The target is a helix-turn-helix protein from Eubacteriales, or possibly one domain of it: MLDYIVIGSRIRKFRQERGITQEDLAFQVNTSTAYISNIERGIKKPSLQKLAEIADVLHVTVNDFIYISPSTANPNFDRDLQYMISMCTPEKQRKITKNIAEIIKMFLSE

The starting binder is a nanobody, numbered sequentially along its chain: QVQLVESGGGLVQAEGSLRLSCLVSGDGVTLLIAGWYRQAPGKQREFVARINSNDNIKYADSVRGRFTISKDNSKKTLYLQMGSLQPEDTAVYYCRLVYRGPYWGQGTQVTVSS

Modelled complex:
């Protein structure tokens, strides 16, 4: 049912987007670099617990690894935006959210 | 957005001690993986020590037993306590942070005289 080649490729994509190495990821989740490499290649089937640990490091969810979007123009847009916003303080997040709401209101009134 | 500022470098006699600090600043930053690297003149940058968010530590063989890495999450500061310093430890020491991406400090010079 789960496609571990797809899961592994998504882990690799998220890791590369954050600019961290397989060694960095392995060090954070207390495993070997070889194990991370084998997960990303779809050779090893990580447990749910290990997937959750990896997701936490990459600031995504386990669902981001396994989810198949039915149809969207950009299935990762919401996750990418949440990642960018999460790098801000709560005060700045509120400012950003308020400004986004005003922009959306402007387009909705057209 | 994320900035790393090293301090504590300087000139020290052989067998002496020095403590490096790396202050991390930035919106919502945490010390996920933090470490020290060094680069001697004419050599490649090399790993010294690192610590992750669960306090797991790794040292390069050349410094094990002499250097101690630590961190203070509330002050967002990484430390390197360097003891039994030798002339071979002379290098620019760089702080490295992994937090949603890798970041490097500007480096601080450590010079060990014989």
């Amino acid at each position: 049912m789960l496609d571990y080649i797809v899961i592994g490729s998504r882990i690799r994509k998220f890791r590369q987007e954050r600019g961290i190495t397989q060694e960095d990821l392995a060090f954070q989740v207390n495993t070997s670099t070889a194990y991370i490499s084998n997960i990303e290649r779809g050779i090893k089937k990580p447990s749910l617990q290990k997937l959750a640990e990896i997701a936490d490091v990459l600031h995504v969810t386990v669902n981001d690894f396994i989810y198949i979007s039915p149809s969207t123009a950009n299935p990762n847009f919401d996750r990418d935006l949440q990642y960018m916003i999460s790098m801000c303080t709560p005060e700045k997040q509120r400012k950003i959210t308020k400004n986004i709401a005003e922009i959306i209101k402007m387009f909705l009134s057209e | 957005q994320v900035q790393l500022v090293e301090s504590g470098g300087g000139l020290v006699q052989a067998e002496g001690s020095l403590r490096l600090s790396c202050l991390v600043s930035g919106d919502g930053v945490t010390l996920l993986i933090a470490g020290w690297y060094r680069q001697a003149p004419g050599k490649q940058r090399e790993f010294v020590a690192r610590i992750n968010s669960n306090d797991n530590i790794k040292y390069a063989d050349s410094v094990r037993g002499r250097f101690t890495i630590s961190k203070d999450n509330s002050k967002k500061t990484l430390y390197l306590q360097m003891g039994s310093l030798q002339p071979e430890d002379t290098a620019v020491y760089y702080c490295r942070l992994v937090y949603r991406g890798p970041y490097w400090g500007q480096g601080t010079q450590v010079t060990v005289s014989s």

All structures and outcomes here are computed predictions, and none has been tested by experiment.

Trial 1 makes the swap L32Y in CDR1, and the variant is predicted to bind more weakly than the starting design. The binder's Leu32 rests against Gln28 and Val57, both in target helices. Tyrosine is longer and more rigid, so it may fit poorly here, but the model cannot place this variant reliably enough to tell.

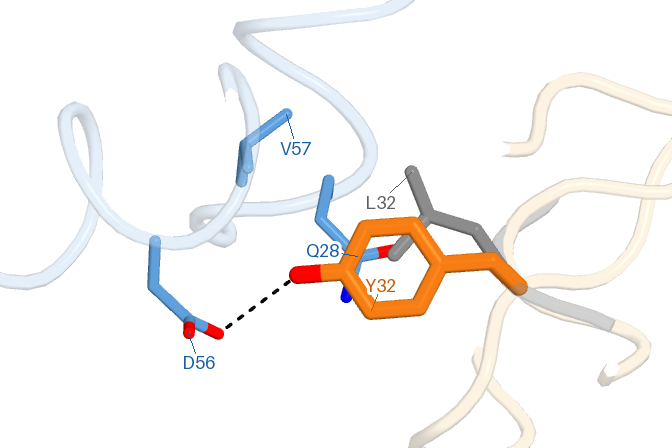
L32Y beside target Gln28, Asp56 and Val57, with the old side chain in gray, the new one in orange and target residues in blue. Only one of the repeated predictions is pictured each time, with dashes for its possible hydrogen bonds; the text goes by what most predictions agree on, which may be fewer bonds.

When trial 2 introduces N52S into CDR2, predicted binding weakens. The binder's Asn52 hydrogen-bonds to the backbone of target Phe27 and lies against Phe27 and Gln28. The variant's position is uncertain, but serine may be too short to do both jobs.

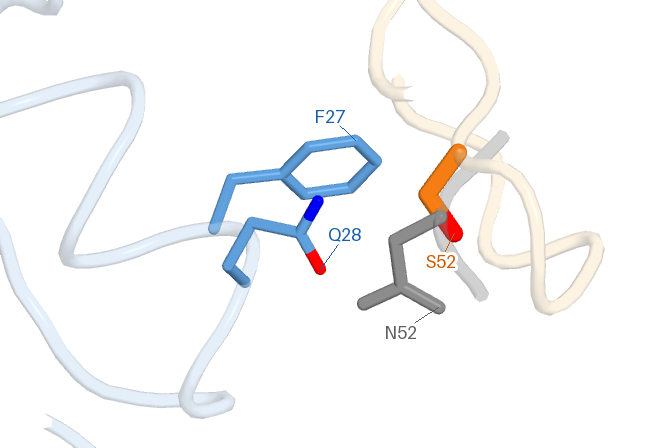
N52S with target Phe27 and Gln28.

Following N54D and R100E in trial 3, the modelled complex shows impaired binding and no dependable arrangement. The binder's Asn54, in CDR2, only grazes target Gln28, while Arg100, in CDR3, leans on and hydrogen-bonds to His59 in a target loop. Both swaps add negative charge near a site with several acidic residues, a plausible penalty, though their effects cannot be separated.

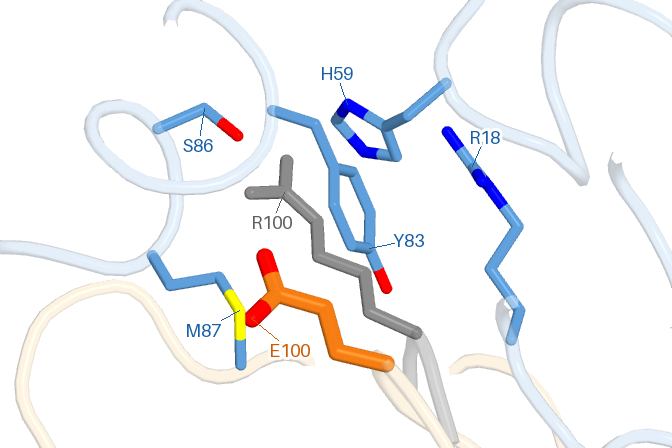
R100E, laid onto the earlier pose, near target Arg18 and His59.

With K58E and P102Q in trial 4, predicted binding worsens. The binder's Lys58, in CDR2, brushes target Glu23 and Phe27, and Pro102, in CDR3, sits against target Gly19. No trustworthy structure emerges. Repulsion from Glu23 or loss of proline's stiffness could each be responsible.

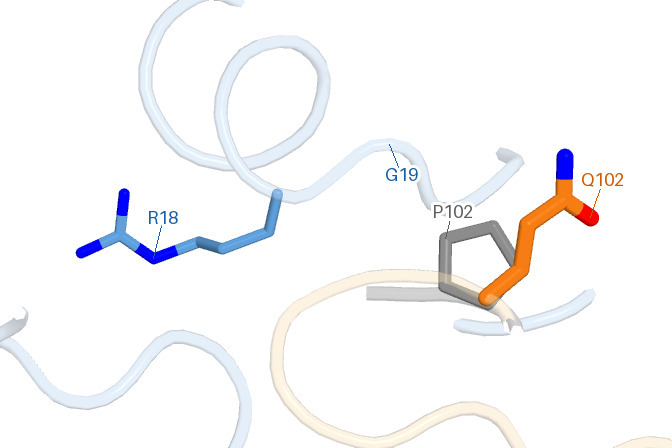
P102Q, laid onto the earlier pose, with target Arg18 and Gly19.

If P102H is applied alone, as in trial 5, binding is expected to go down. The model is again unsure where the binder sits. Because target Gly19 has no side chain, its partner lies close to the backbone, which compact proline may manage better than histidine.

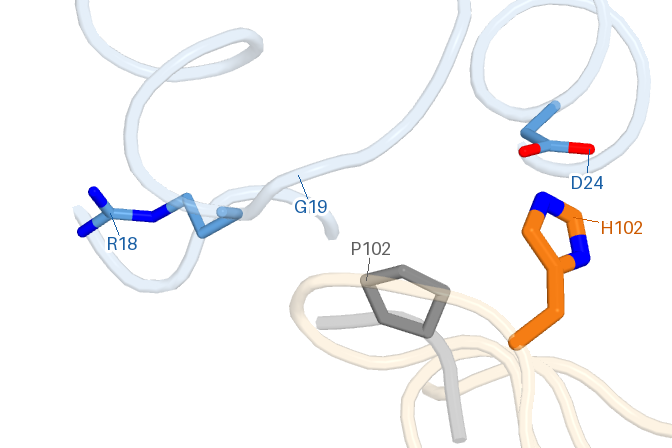
P102H with target Arg18, Gly19 and Asp24.

For the binder carrying N56D in trial 6, computed association is disfavored relative to the starting design. Its Asn56, in CDR2, skims target Phe27 and Asn30. Aspartate keeps the shape but gains a charge and loses a hydrogen-bond donor. Either could matter, and the variant's placement is too doubtful to decide.

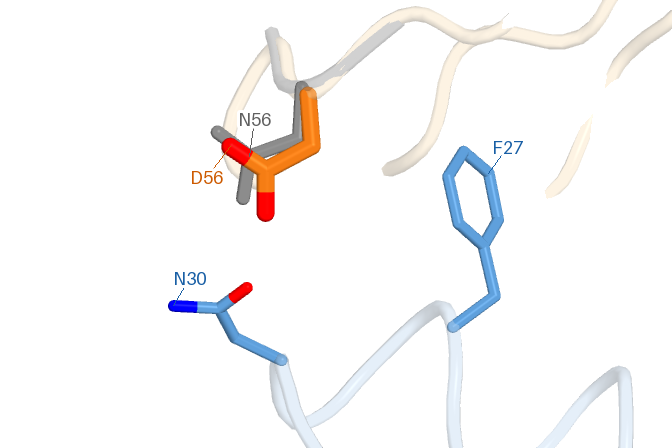
N56D, laid onto the earlier pose, with target Phe27 and Asn30.

Trial 7 combines L32Y with N54Y, and by the model's reckoning this binds more strongly than the starting design. The binder's Tyr32 keeps leucine's contacts with target Gln28 and Val57, and its hydroxyl can reach further, adding a hydrogen bond to target Asp56. Tyr54 makes only glancing contact with target Gln28 and Asn30. Yet L32Y alone fared worse, so the gain appears to need Tyr54, for reasons its contacts do not reveal. Both swaps are carried forward in the best design so far.

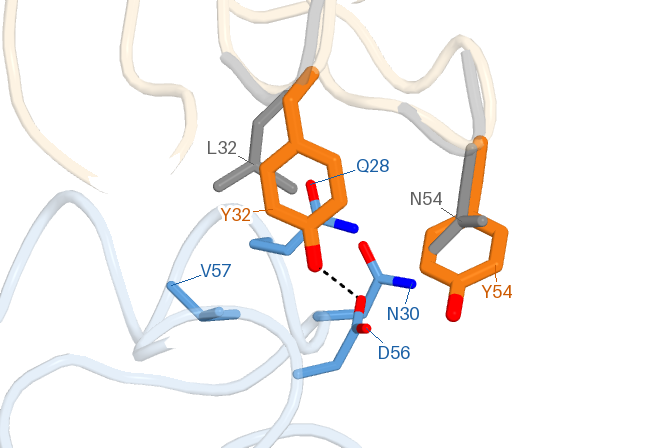
L32Y and N54Y with target Gln28, Asn30, Asp56 and Val57.

When trial 8 brings in Y32W and Y103I, binding is predicted to weaken. Trp32 lies against target Gln28 and Asp56 but gives up the hydrogen bond to Asp56 and the contact with Val57. Those losses are a likely cause. Binder position 103, in CDR3, has no lasting contact with either side chain, though an indirect effect remains possible.

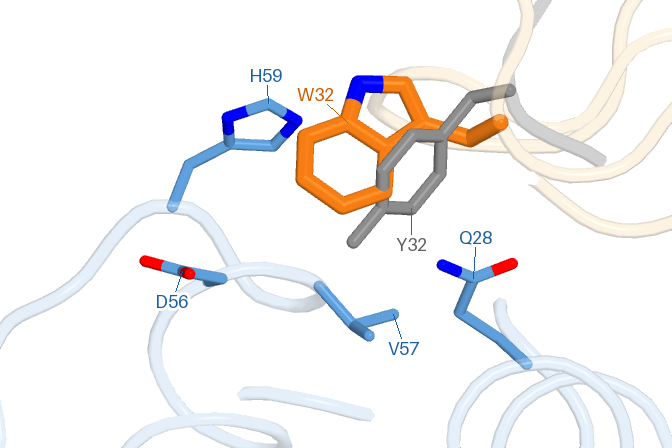
Y32W with target Gln28, Asp56, Val57 and His59.

Following N56L in trial 9, the complex shows poorer predicted binding. In the best design so far, the binder's Asn56 hydrogen-bonds to Asn30 in a target loop. Leucine instead settles against Phe27 and Asn30, while binder Asn52 loses its contact with target Gln28 and Ser53 loses its backbone hydrogen bond to it. The new nonpolar contact seems a poor exchange for these interactions.

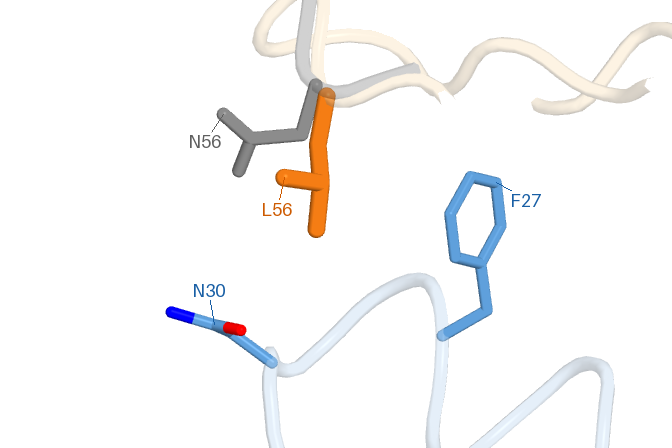
N56L with target Phe27 and Asn30.

With Y54A in trial 10, modelled binding worsens sharply, and the binder has no convincing placement. Its Tyr54 only grazes target Gln28 and Asn30, so the contacts do not account for so large a drop. The ring may support the shape of CDR2, in keeping with its apparent role in trial 7.

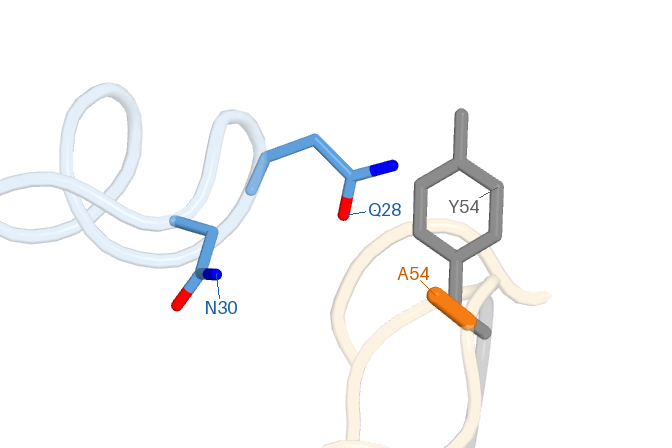
Y54A with target Gln28 and Asn30.

If G101Q is applied to CDR3, as in trial 11, binding is predicted to go up. Glycine and glutamine both make only faint contact with target Arg18 and Ile20, so no new interaction explains the gain. Replacing a flexible glycine may steady the loop. The swap joins the best design so far, in which binder Tyr54 now rests against target Gln28.

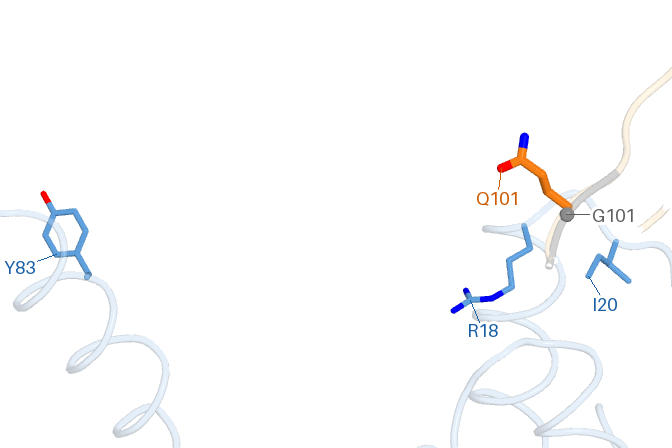
G101Q with target Arg18, Ile20 and Tyr83.

For the binder carrying R96N in trial 12, predicted association is on par with the best design so far. Arg96, in CDR3, forms a salt bridge with Asp24 on a target helix, whereas the shorter, neutral asparagine makes no steady contact. Meanwhile binder Asn52 and Asn56 gain hydrogen bonds to target Asn30, and Tyr54 slips off Gln28. The salt bridge may contribute little, or these shifts may offset its loss. Arg96 stays.

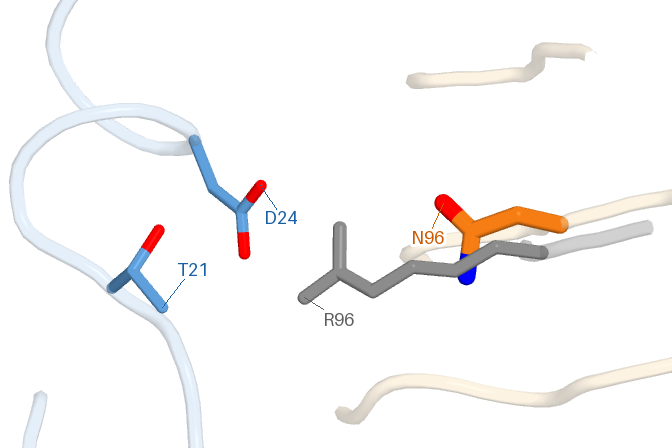
R96N with target Thr21 and Asp24.

Trial 13 pairs N52Q with Y54L, and by the model's reckoning the variant is a far weaker binder than the best design so far. Glutamine may overshoot the hydrogen bond that binder Asn52 makes to the target's Phe27 backbone, and leucine lacks the ring that Tyr54 lays against Gln28. Without a reliable structure or separate tests, neither swap can be singled out.

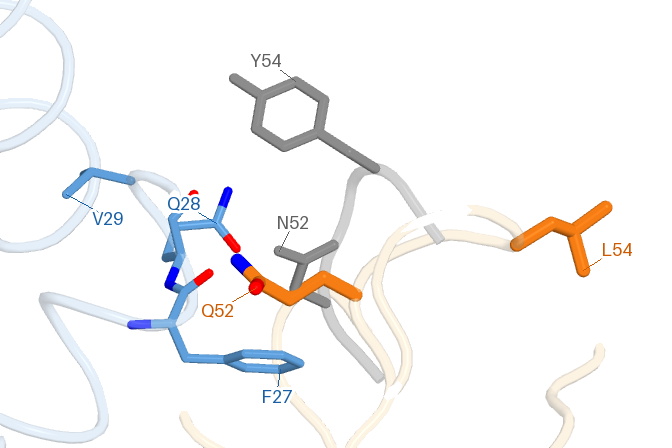
N52Q and Y54L, laid onto the earlier pose, with target Phe27, Gln28 and Val29.

When N52K and R100L are introduced in trial 14, predicted binding is greatly weakened, and the docking becomes uncertain. Lysine puts a long, charged chain where binder Asn52 fits against target Phe27 and Gln28. Leucine's side chain cannot replace the hydrogen bond from Arg100 to target His59. Either change could do the damage.

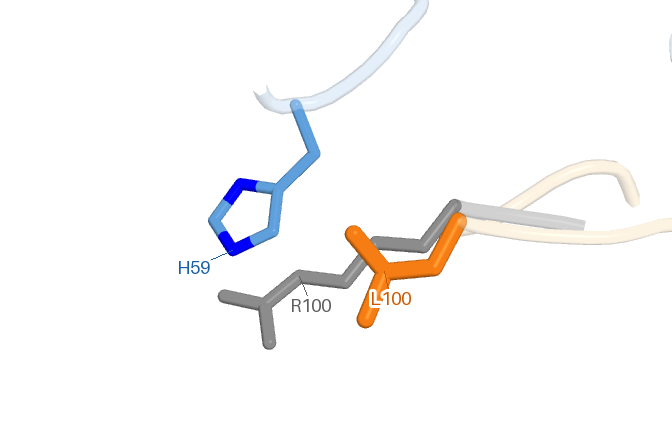
R100L, laid onto the earlier pose, with target His59.

Following N52L alone in trial 15, computed binding is severely impaired. Leucine is close to asparagine in size but has no side-chain group to offer the target's Phe27 backbone. The variant's structure is unresolved, but together with the serine result this suggests that binder position 52 needs both asparagine's reach and its polar amide.

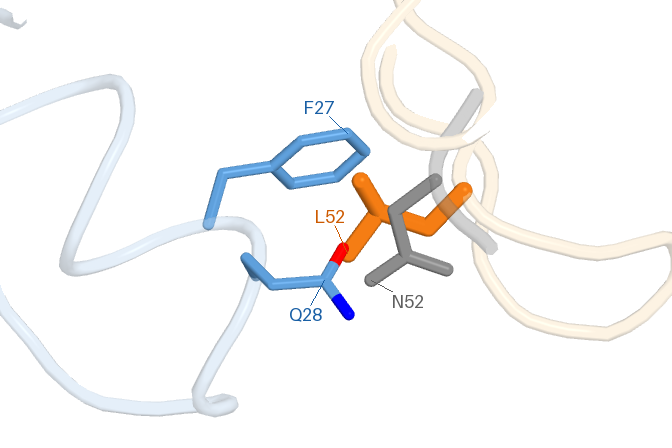
N52L, laid onto the earlier pose, with target Phe27 and Gln28.

With Y32L and P102R in trial 16, predicted binding worsens greatly. The binder's Leu32 still meets target Gln28 and Val57 but loses the hydrogen bond to Asp56. Arg102 trades proline's close fit against target Gly19 for a hydrogen bond to its backbone. Binder Gln101 gains contact with target Arg18, while Tyr54 leaves Gln28. The new contacts apparently fall short of the old, though the loss cannot be assigned to one swap.

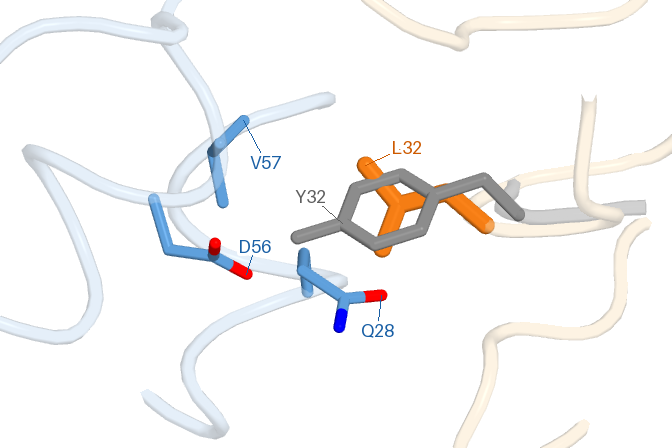
Y32L with target Gln28, Asp56 and Val57.

If N56M is applied, as in trial 17, binding is expected to go down. In the best design so far, the binder's Asn56 only skims target Phe27, and methionine adds contact with Asn30, so the contacts do not explain the decline. With aspartate and leucine also faring worse, a small neutral amide seems to suit this spot.

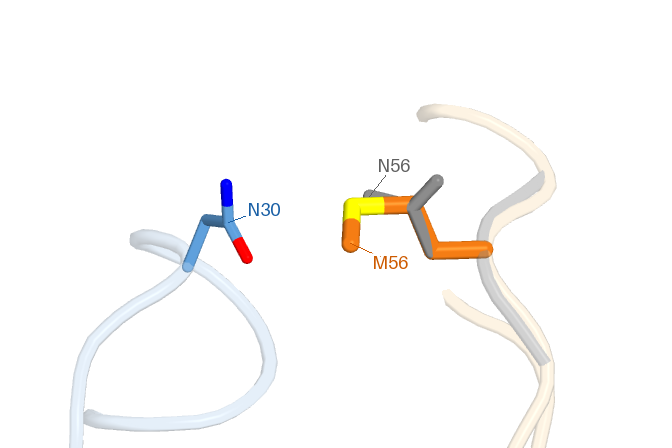
N56M beside target Asn30, with the old binder laid onto the new pose.

For the binder carrying S53R in trial 18, modelled association is strongly disfavored relative to the best design so far. Ser53, in CDR2, hydrogen-bonds to target Gln28 through both backbone and side chain. Arginine abandons these bonds for a salt bridge with target Asp56. Binder Tyr54 also leaves Gln28, although Tyr32 gains contact with target Asp56, and Asn52 and Asn56 bond to target Asn30. The close hold on Gln28 appears to be worth more than all these additions.

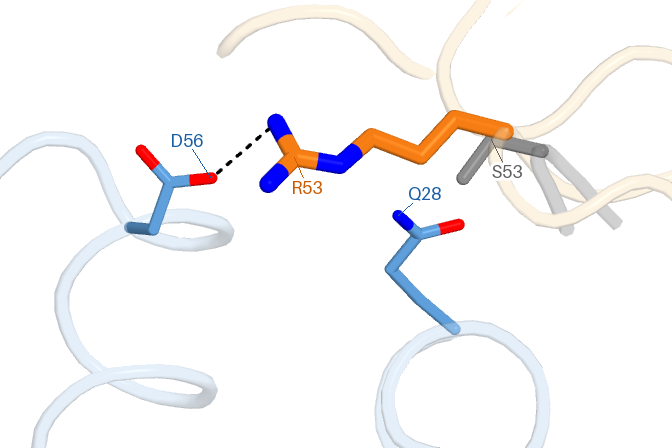
S53R with target Gln28 and Asp56.

Trial 19 makes the swap R50K in CDR2, and the model rates the variant a stronger binder than the best design so far. The binder's Arg50, which paired with target Glu23 in the starting design, by now forms its salt bridge with Asp24. Lysine pairs with Glu23 and keeps the contact with target Phe27. Since binder Arg96 already engages Asp24, this may spread the positive charges more usefully across the acidic helix. The swap is kept.

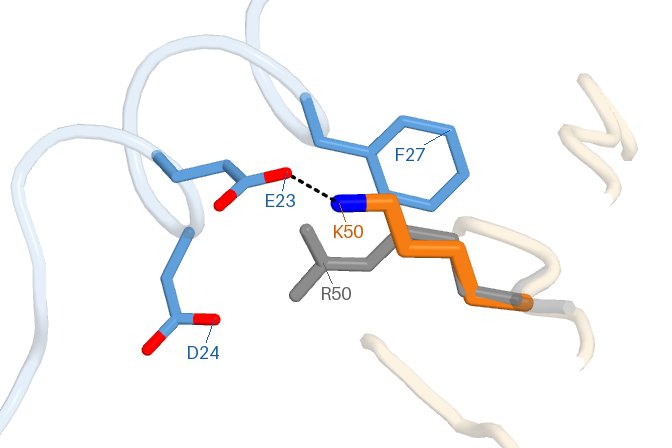
R50K with target Glu23, Asp24 and Phe27.

The best design overall carries L32Y, R50K, N54Y and G101Q. It is predicted to bind far better than the starting design, with a confidently modelled interface: QVQLVESGGGLVQAEGSLRLSCLVSGDGVTLYIAGWYRQAPGKQREFVAKINSYDNIKYADSVRGRFTISKDNSKKTLYLQMGSLQPEDTAVYYCRLVYRQPYWGQGTQVTVSS

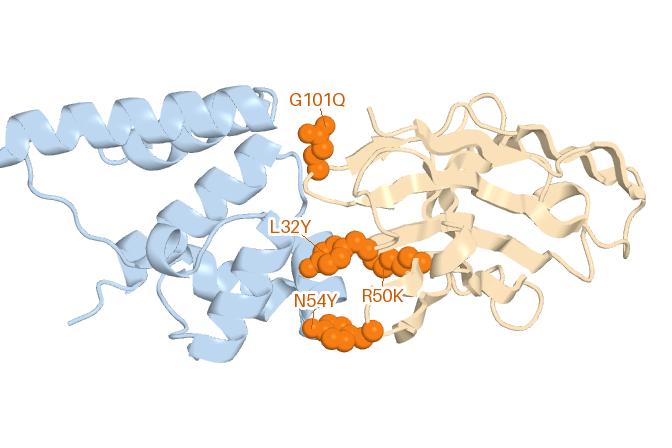
The final complex, with the target in pale blue, the binder in pale orange and side chains that differ from the start as orange spheres.

The predictions favor a binder that fits closely around target Phe27 and Gln28. That means asparagine at binder position 52 to reach the Phe27 backbone, serine at 53 to hydrogen-bond with Gln28, and asparagine at 56 beside target Asn30. Tyrosines at 32 and 54 are favored together, with Tyr32 covering Gln28 and Val57 and bonding to target Asp56, and Tyr54 helping in a less obvious way.

Facing the target's acidic Glu23 and Asp24, the model prefers lysine to arginine at binder position 50, while the salt bridge from Arg96 appears dispensable. Further along CDR3, it favors glutamine over glycine at 101 and proline at 102 against target Gly19. Arg100 holds target His59, though it was only ever replaced alongside another swap. Binder Ile33, against Asp24, Phe27 and Gln28, and Val98, against Ile20, supply nonpolar contact but were never varied.

The predictions argue against changing the length or polarity of binder residue 52, putting nonpolar side chains at 56, or shrinking Tyr54. Every variant that added an acidic residue also fared worse. Above all, they disfavor giving up the hydrogen bonds to target Gln28, even in exchange for a new salt bridge.